# Reading the interface of a minibinder for shikimate kinase

The starting design is a 67-residue, three-helix minibinder, placed with its first helix doing most of the work against shikimate kinase from Clostridium.

Target: MLYVFMGPSCSGKSSTAKELKKLTDVQIYTGKDYLRMAKDESSAWGIFEEKLKEASSSKDLNSQSIVYIISEKKEISKLKLIDAITINFTADAEIIKSRFAQRMNGVLPKPVENMIEKQLTEWKDINAKLHVDTSNNNAKGIAQKVYDLALME

Starting binder: GAEELEIMDLIFQAAFATLYENNASQEAIEGLRKATKRFFSTVTDENLRARFDRMAKALFDLMASYQ

Modelled complex:
């Protein structure tokens, strides 16, 4: 099974992926993690894309399943021809900023604030099978919804 | 893990946007340096620390070239 978690950074994608891993056997990949698979980006993507396709074609939730976490909207174009359970994550801007600042002992640079706002705008109207707001929802509950959705596939 | 990689990517995206768009104030650059250093201090995995250290050094060198 292939899951694609998309949306702004610090919107709860990683926390939800960790909870989903407790429910079903998944490997978690984030952003450009795949660059480690080969010397050049094109070859690295080719190897990773085959893994994504294998996960997508499998109906066994506990074999070859992948969660691919994306925070850059431009990465969606690489996945156009790959069927996946797509989940769009969001949260209130101030909650995302607070999550970042808590990790940084209160440091929130203005450029990071601006990037958070930009990401929220870029992801606002994206199509996905499931849309989740993590402002008031815990990762465990959201992971259960994702798992239940995968069972219906 | 995945959370550390997302936060590092956010910091790099913010830094590149600042430098590329000529929005680099000295305060913005210093804030990004502080955030990178503080984030790096929270990473306990030795392999991730080595990766982030190399990426942070490259970012700081790029920022210095804009001063």

Binder E6 forms a salt bridge with target K13 and hydrogen bonds with target S14 and S71. Further along, binder I7, L10, I11 and A14 cover a largely hydrophobic target patch including F100, P111, V112 and M115. Helix 2 rests along the target's R103 to P111 stretch, and R51 in helix 3 pairs with target D33.

All structures and outcomes here are model predictions, with no experiment behind them. Each mutant is built on the best design so far, the incumbent, and compared with it.

## 1. E6N/L10V/G31A

E6N/L10V/G31A is predicted to bind much worse. No reliable pose emerges, so the new contacts are unknown. Asparagine removes the charge that paired with target K13, and valine shortens a side chain that lay against target F100, V112 and M115. Either could matter, and G31A cannot be cleared.

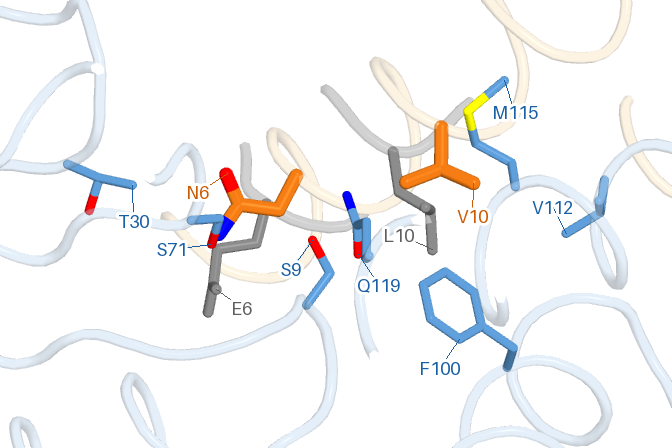
L10V and E6N near target S9, S71, F100 and M115, with old side chains gray, new ones orange and target residues blue. Here and below, any dashes link polar atoms that lie close in one sampled model; only those that persist from model to model count as bonds in the text.

## 2. A2L

With A2L, computed binding goes down. The alanine only grazes the target, whereas leucine settles against target I28 and T30. The added contact does not explain the loss, though a larger residue may crowd this end of the helix.

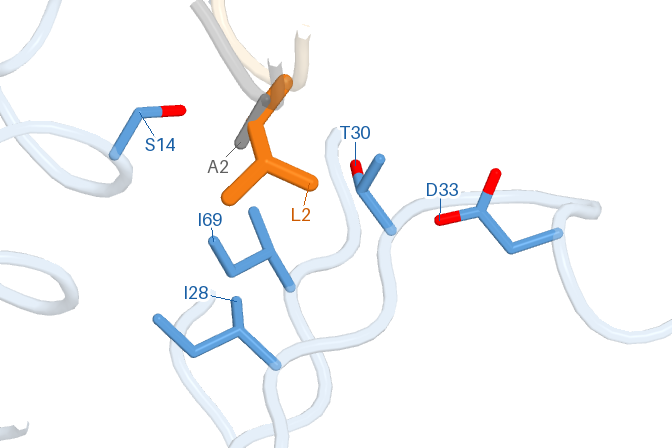
A2L beside target S14, I28, T30 and I69.

## 3. L5M

L5M is predicted to be tolerated, with essentially no change. Leucine leans on target D33, while methionine merely brushes T30 and D33, suggesting that this packing contributes little. The starting design remains the incumbent.

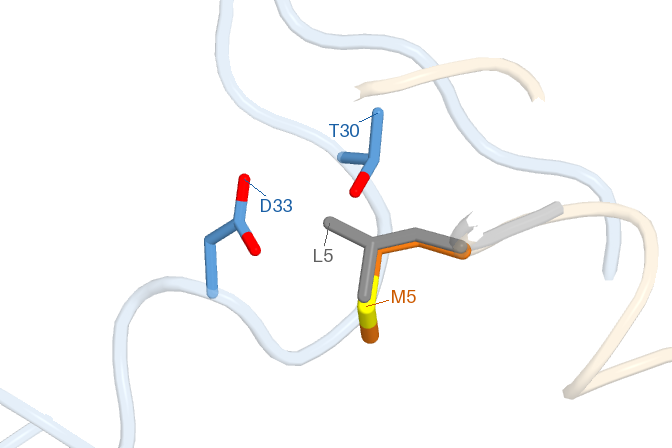
L5M with target T30 and D33.

## 4. A14M/T18M/R38I

Predicted binding is sharply reduced for A14M/T18M/R38I, and the model cannot place it with confidence. Binder A14 sat against target P111 and V112, where methionine may not fit. However, T18 near target P111 and R38 on target V107 change too, so crowding is only one possible cause.

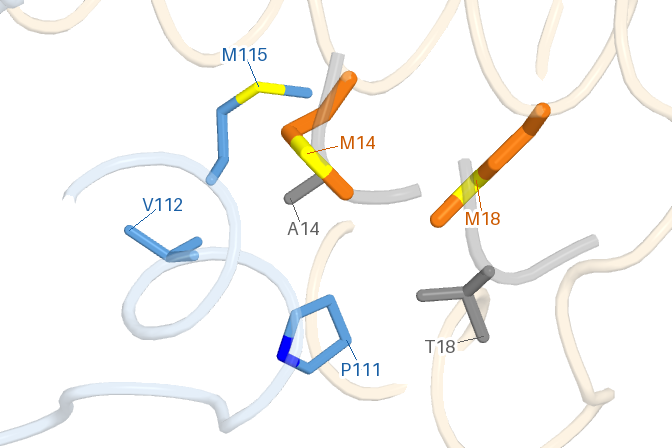
A14M and T18M by target P111, V112 and M115.

## 5. M63F

M63F is predicted to improve binding and becomes the incumbent. Neither side chain at this helix 3 position keeps a steady contact with the target, although the backbone of binder E3 gains a hydrogen bond to target S14. The benefit may be indirect, perhaps through the packing of the binder's own helices.

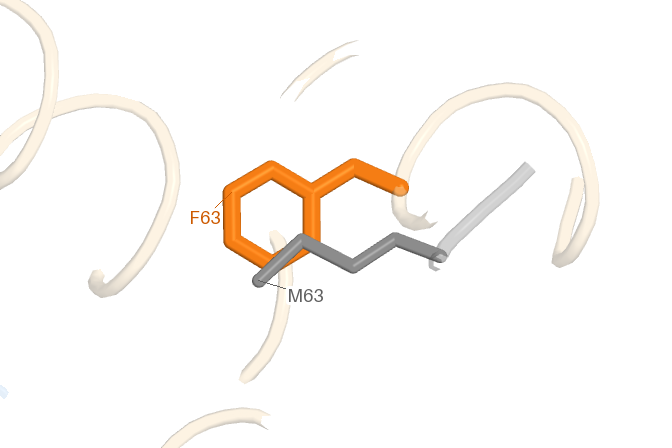
M63F, with no target residue close enough to be drawn.

## 6. E6Q/L10I/F39L

E6Q/L10I/F39L is predicted to bind worse. Glutamine still hydrogen bonds to target K13, S14 and S71 but cannot form the salt bridge. Isoleucine keeps most of the leucine's contacts while losing target V112, and L39 stays on target M104. The lost charge and altered packing are both plausible costs.

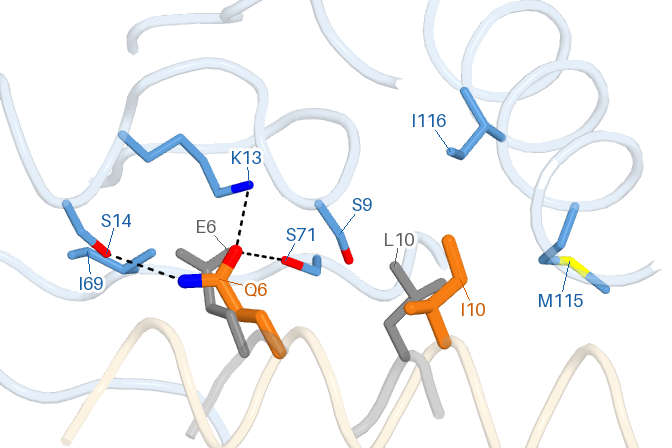
L10I and E6Q among target K13, S14, S71, M115 and I116.

## 7. I7V/T18Q/G31V

Computed binding goes down with I7V/T18Q/G31V. Yet V7 touches target F100 and M104 as well as R103, Q18 reaches target P111, and V31 meets target P109. Meanwhile, binder A28 leaves target P111 and the E3 backbone bond to target S14 disappears. These exchanges point to no clear cause.

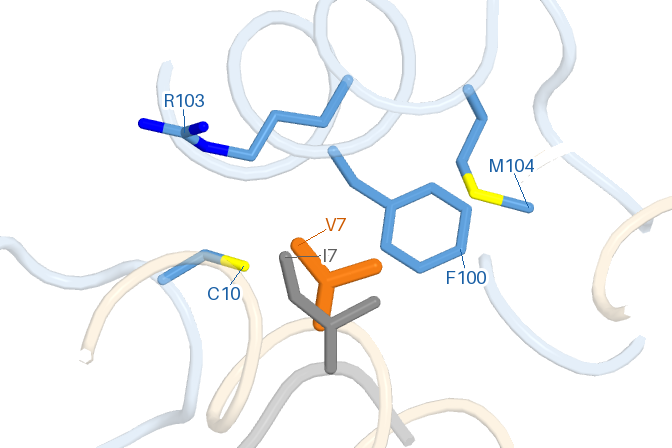
I7V with target C10, F100, R103 and M104.

## 8. Q13V/L32R/R51D

Q13V/L32R/R51D is predicted to be highly damaging, and its placement is uncertain. Valine shortens the side chain that lay on target E72 and M115, and arginine puts charge where leucine covered target P111. Aspartate turns the salt bridge with target D33 into a potential repulsion. Their separate effects are unknown.

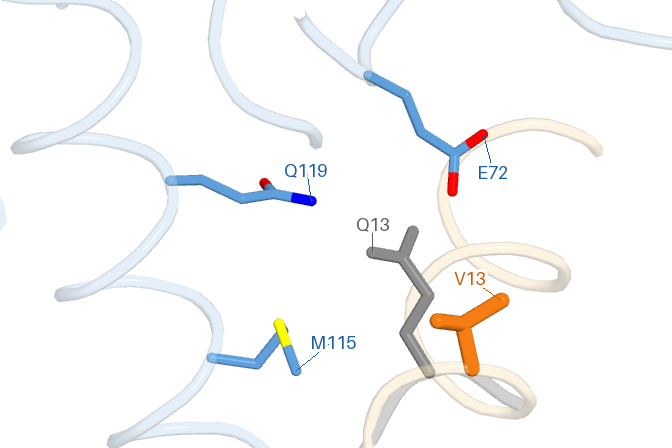
Q13V laid onto the earlier design's pose, near target E72, M115 and Q119.

## 9. A2V/E6A/L32M

For A2V/E6A/L32M, computed binding falls steeply, again without a dependable pose. Alanine can make none of the glutamate's side-chain bonds to target K13, S14 and S71, which makes E6A a natural suspect. Enlarging A2 or changing the residue against target P111 could also contribute.

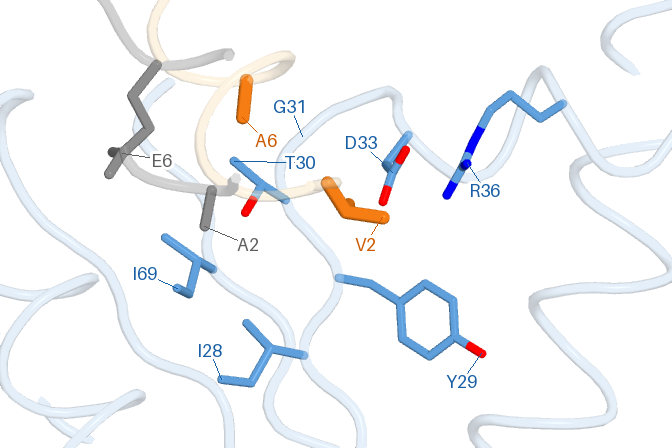
E6A and A2V laid onto the earlier design's pose, near target I28, T30, D33 and I69.

## 10. E3D/L10V/T18S

E3D/L10V/T18S is predicted to impair binding. The shorter D3 loses the salt bridge with target R103. V10 retains target F100 and M115 but gives up S9, V112 and I116, while S18 stays marginal. Reduced reach at positions 3 and 10 is a reasonable explanation, and the M63F design remains the incumbent.

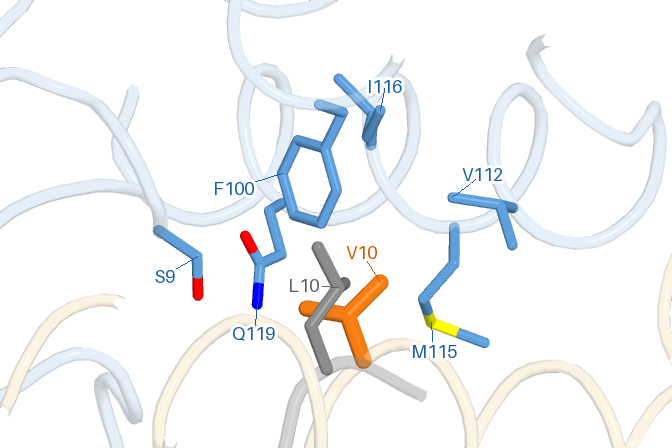
L10V facing target S9, F100, V112, M115 and I116.

## 11. E6D/R38H/R51K

E6D/R38H/R51K is predicted to bind much better, and all three replacements carry forward. D6 preserves the salt bridge with target K13 and the hydrogen bond to S71, while trading S14 and I69 for S9 and the backbone of C10. A carboxylate suits this site, with a lysine and hydrogen bond donors close together. H38 lets go of target V107, and K51 has neither the arginine's bridge to target D33 nor its unfavorable proximity to target R36.

The pose also shifts. Binder A28 and L32 leave target P111, while binder D9 forms a salt bridge with target K32, and binder T36 and F40 press against that lysine. Binder F63 now rests on target P109, P111 and V112. The gain may come from this reseating, and no single replacement can be credited.

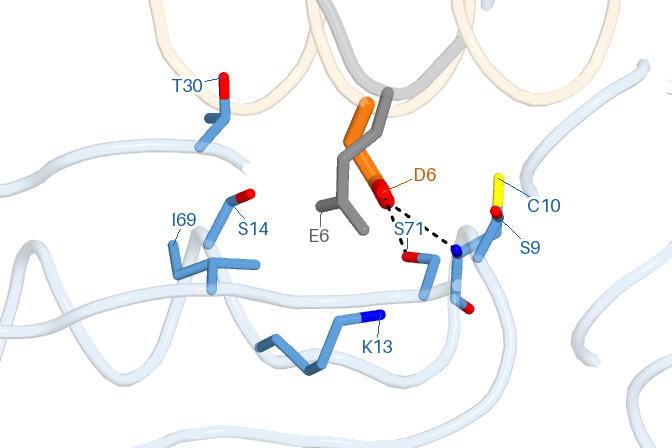
E6D among target S9, C10, K13, S14 and S71.

## 12. E3L/I11M/F63Y

Predicted binding is about unchanged by E3L/I11M/F63Y, so the incumbent stays. L3 loses the salt bridge with target R103 but still lies against it, M11 reaches target M104 as well as F100, and Y63 keeps the phenylalanine's contacts. Either ring seems to fit, though gains and losses may cancel.

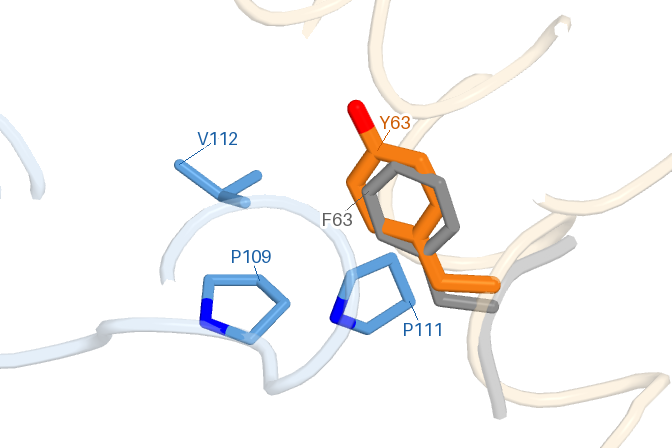
F63Y against target P109, P111 and V112.

## 13. L5Y/K37N/F63L

L5Y/K37N/F63L is predicted to bind far worse. The pose moves, with position 5 switching from target T30 to K32 and N37 losing the lysine's faint contacts. L63 no longer holds target P109, P111 and V112, and binder D6 loses its bond to the target C10 backbone. Removing the ring may unseat helix 3, but the bulky Y5 could also drive the shift.

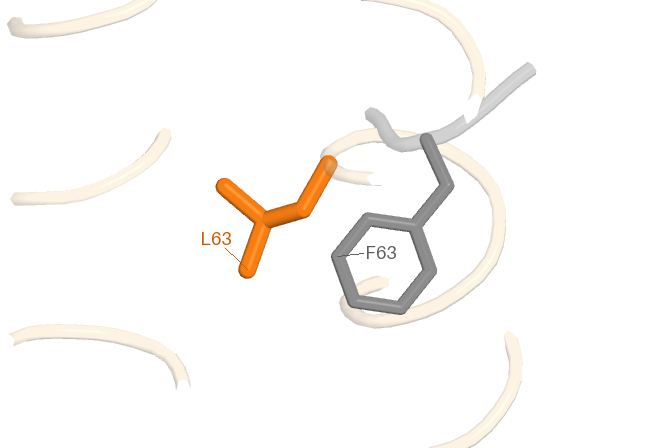
F63L with the old binder laid onto the new pose and no target residue near enough to be drawn.

## 14. D6E/G31R/T36E

D6E/G31R/T36E is predicted to be tolerated, without a gain, and is not kept. E6 resumes its original contacts with target K13, S14, I69 and S71. E36 adds a salt bridge with target K32, and R31 has no lasting target contact. Aspartate therefore looks replaceable by glutamate, unless the other changes mask a cost.

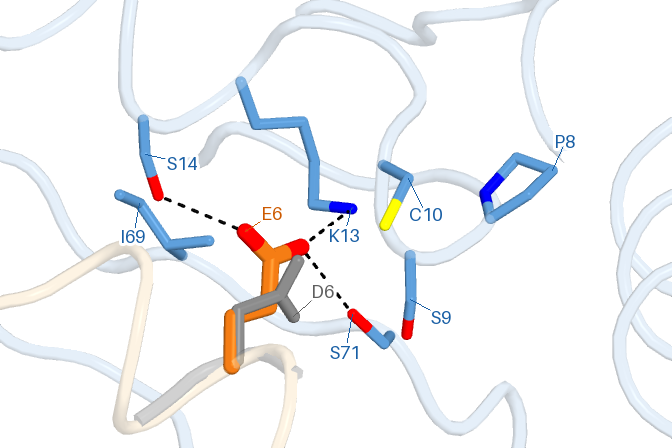
D6E near target S9, C10, K13, S14 and S71.

## 15. E3Q/L5Y/L10F

Computed binding drops heavily with E3Q/L5Y/L10F, and no trustworthy pose is found. Glutamine removes the charge facing target R103, and phenylalanine may overfill the space between target F100, V112, M115 and I116. L5Y also appeared in mutant 13, so it is another suspect.

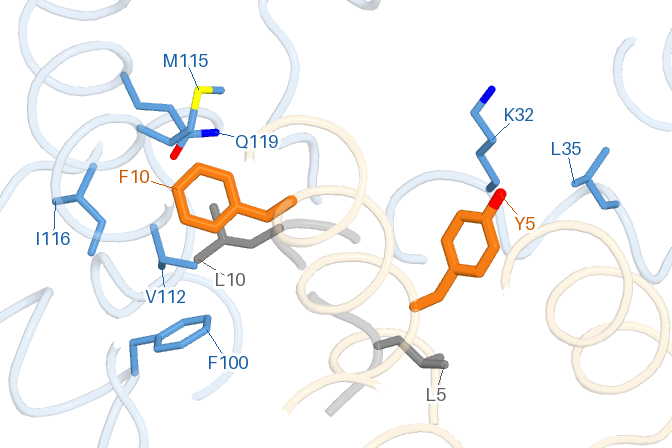
L10F and L5Y with target K32, L35, F100, V112 and M115.

## 16. E4H

E4H is predicted to be strongly damaging. Although E4 paired with target R103 at the start, neither residue touches the target steadily in this pose. Binder T36 slips off target K32, but the contacts do not explain so large a loss. Longer-range electrostatics or helix stability might be involved.

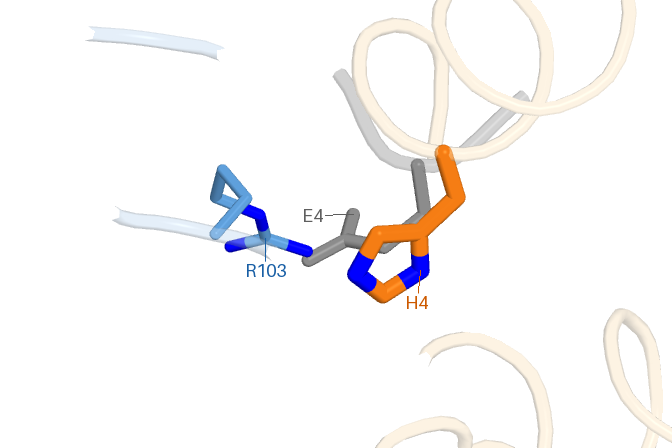
E4H and target R103.

## What this target wants

The best design is mutant 11, which carries E6D/R38H/R51K/M63F and is predicted to bind far better than the start.

Final binder: GAEELDIMDLIFQAAFATLYENNASQEAIEGLRKATKHFFSTVTDENLRAKFDRMAKALFDLFASYQ

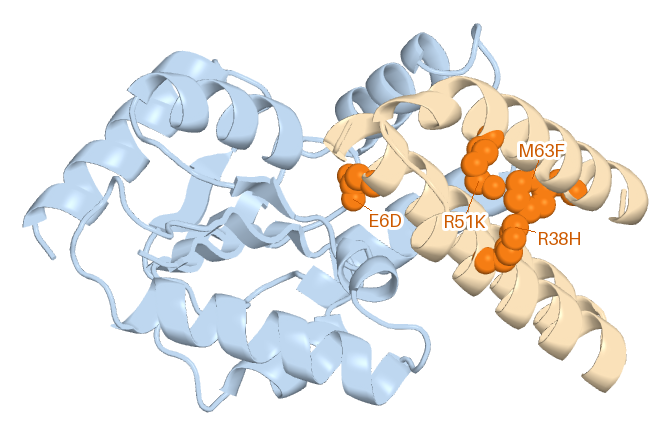
The final complex, with the target pale blue, the binder pale orange and the side chains that differ from the start as orange spheres.

The predictions favor an acidic side chain, aspartate or glutamate, at binder position 6, facing target K13 and S71. They favor leucine at position 10, flanked by hydrophobic I7 and I11 and a small A14, over the target patch around F100, V112 and M115. Every mutant that neutralizes position 6 or replaces L10 fares worse, although each carries other changes.

In the final pose, helix 3 covers the target's M104 to V112 stretch with aromatic F52, F60 and F63, and tyrosine also appears acceptable at 63. Binder D9, T36 and F40 surround target K32, while binder Q13 hydrogen bonds to target Q119. Of these, F52, F60, D9 and F40 are never varied, so their importance is inferred from contacts alone.

The predictions argue directly against leucine at position 2 and histidine at 4, and more tentatively against tyrosine at 5, bulk at 14 and leucine at 63. They favor keeping E4 despite its lack of steady contact, and give little reason to add contacts for their own sake.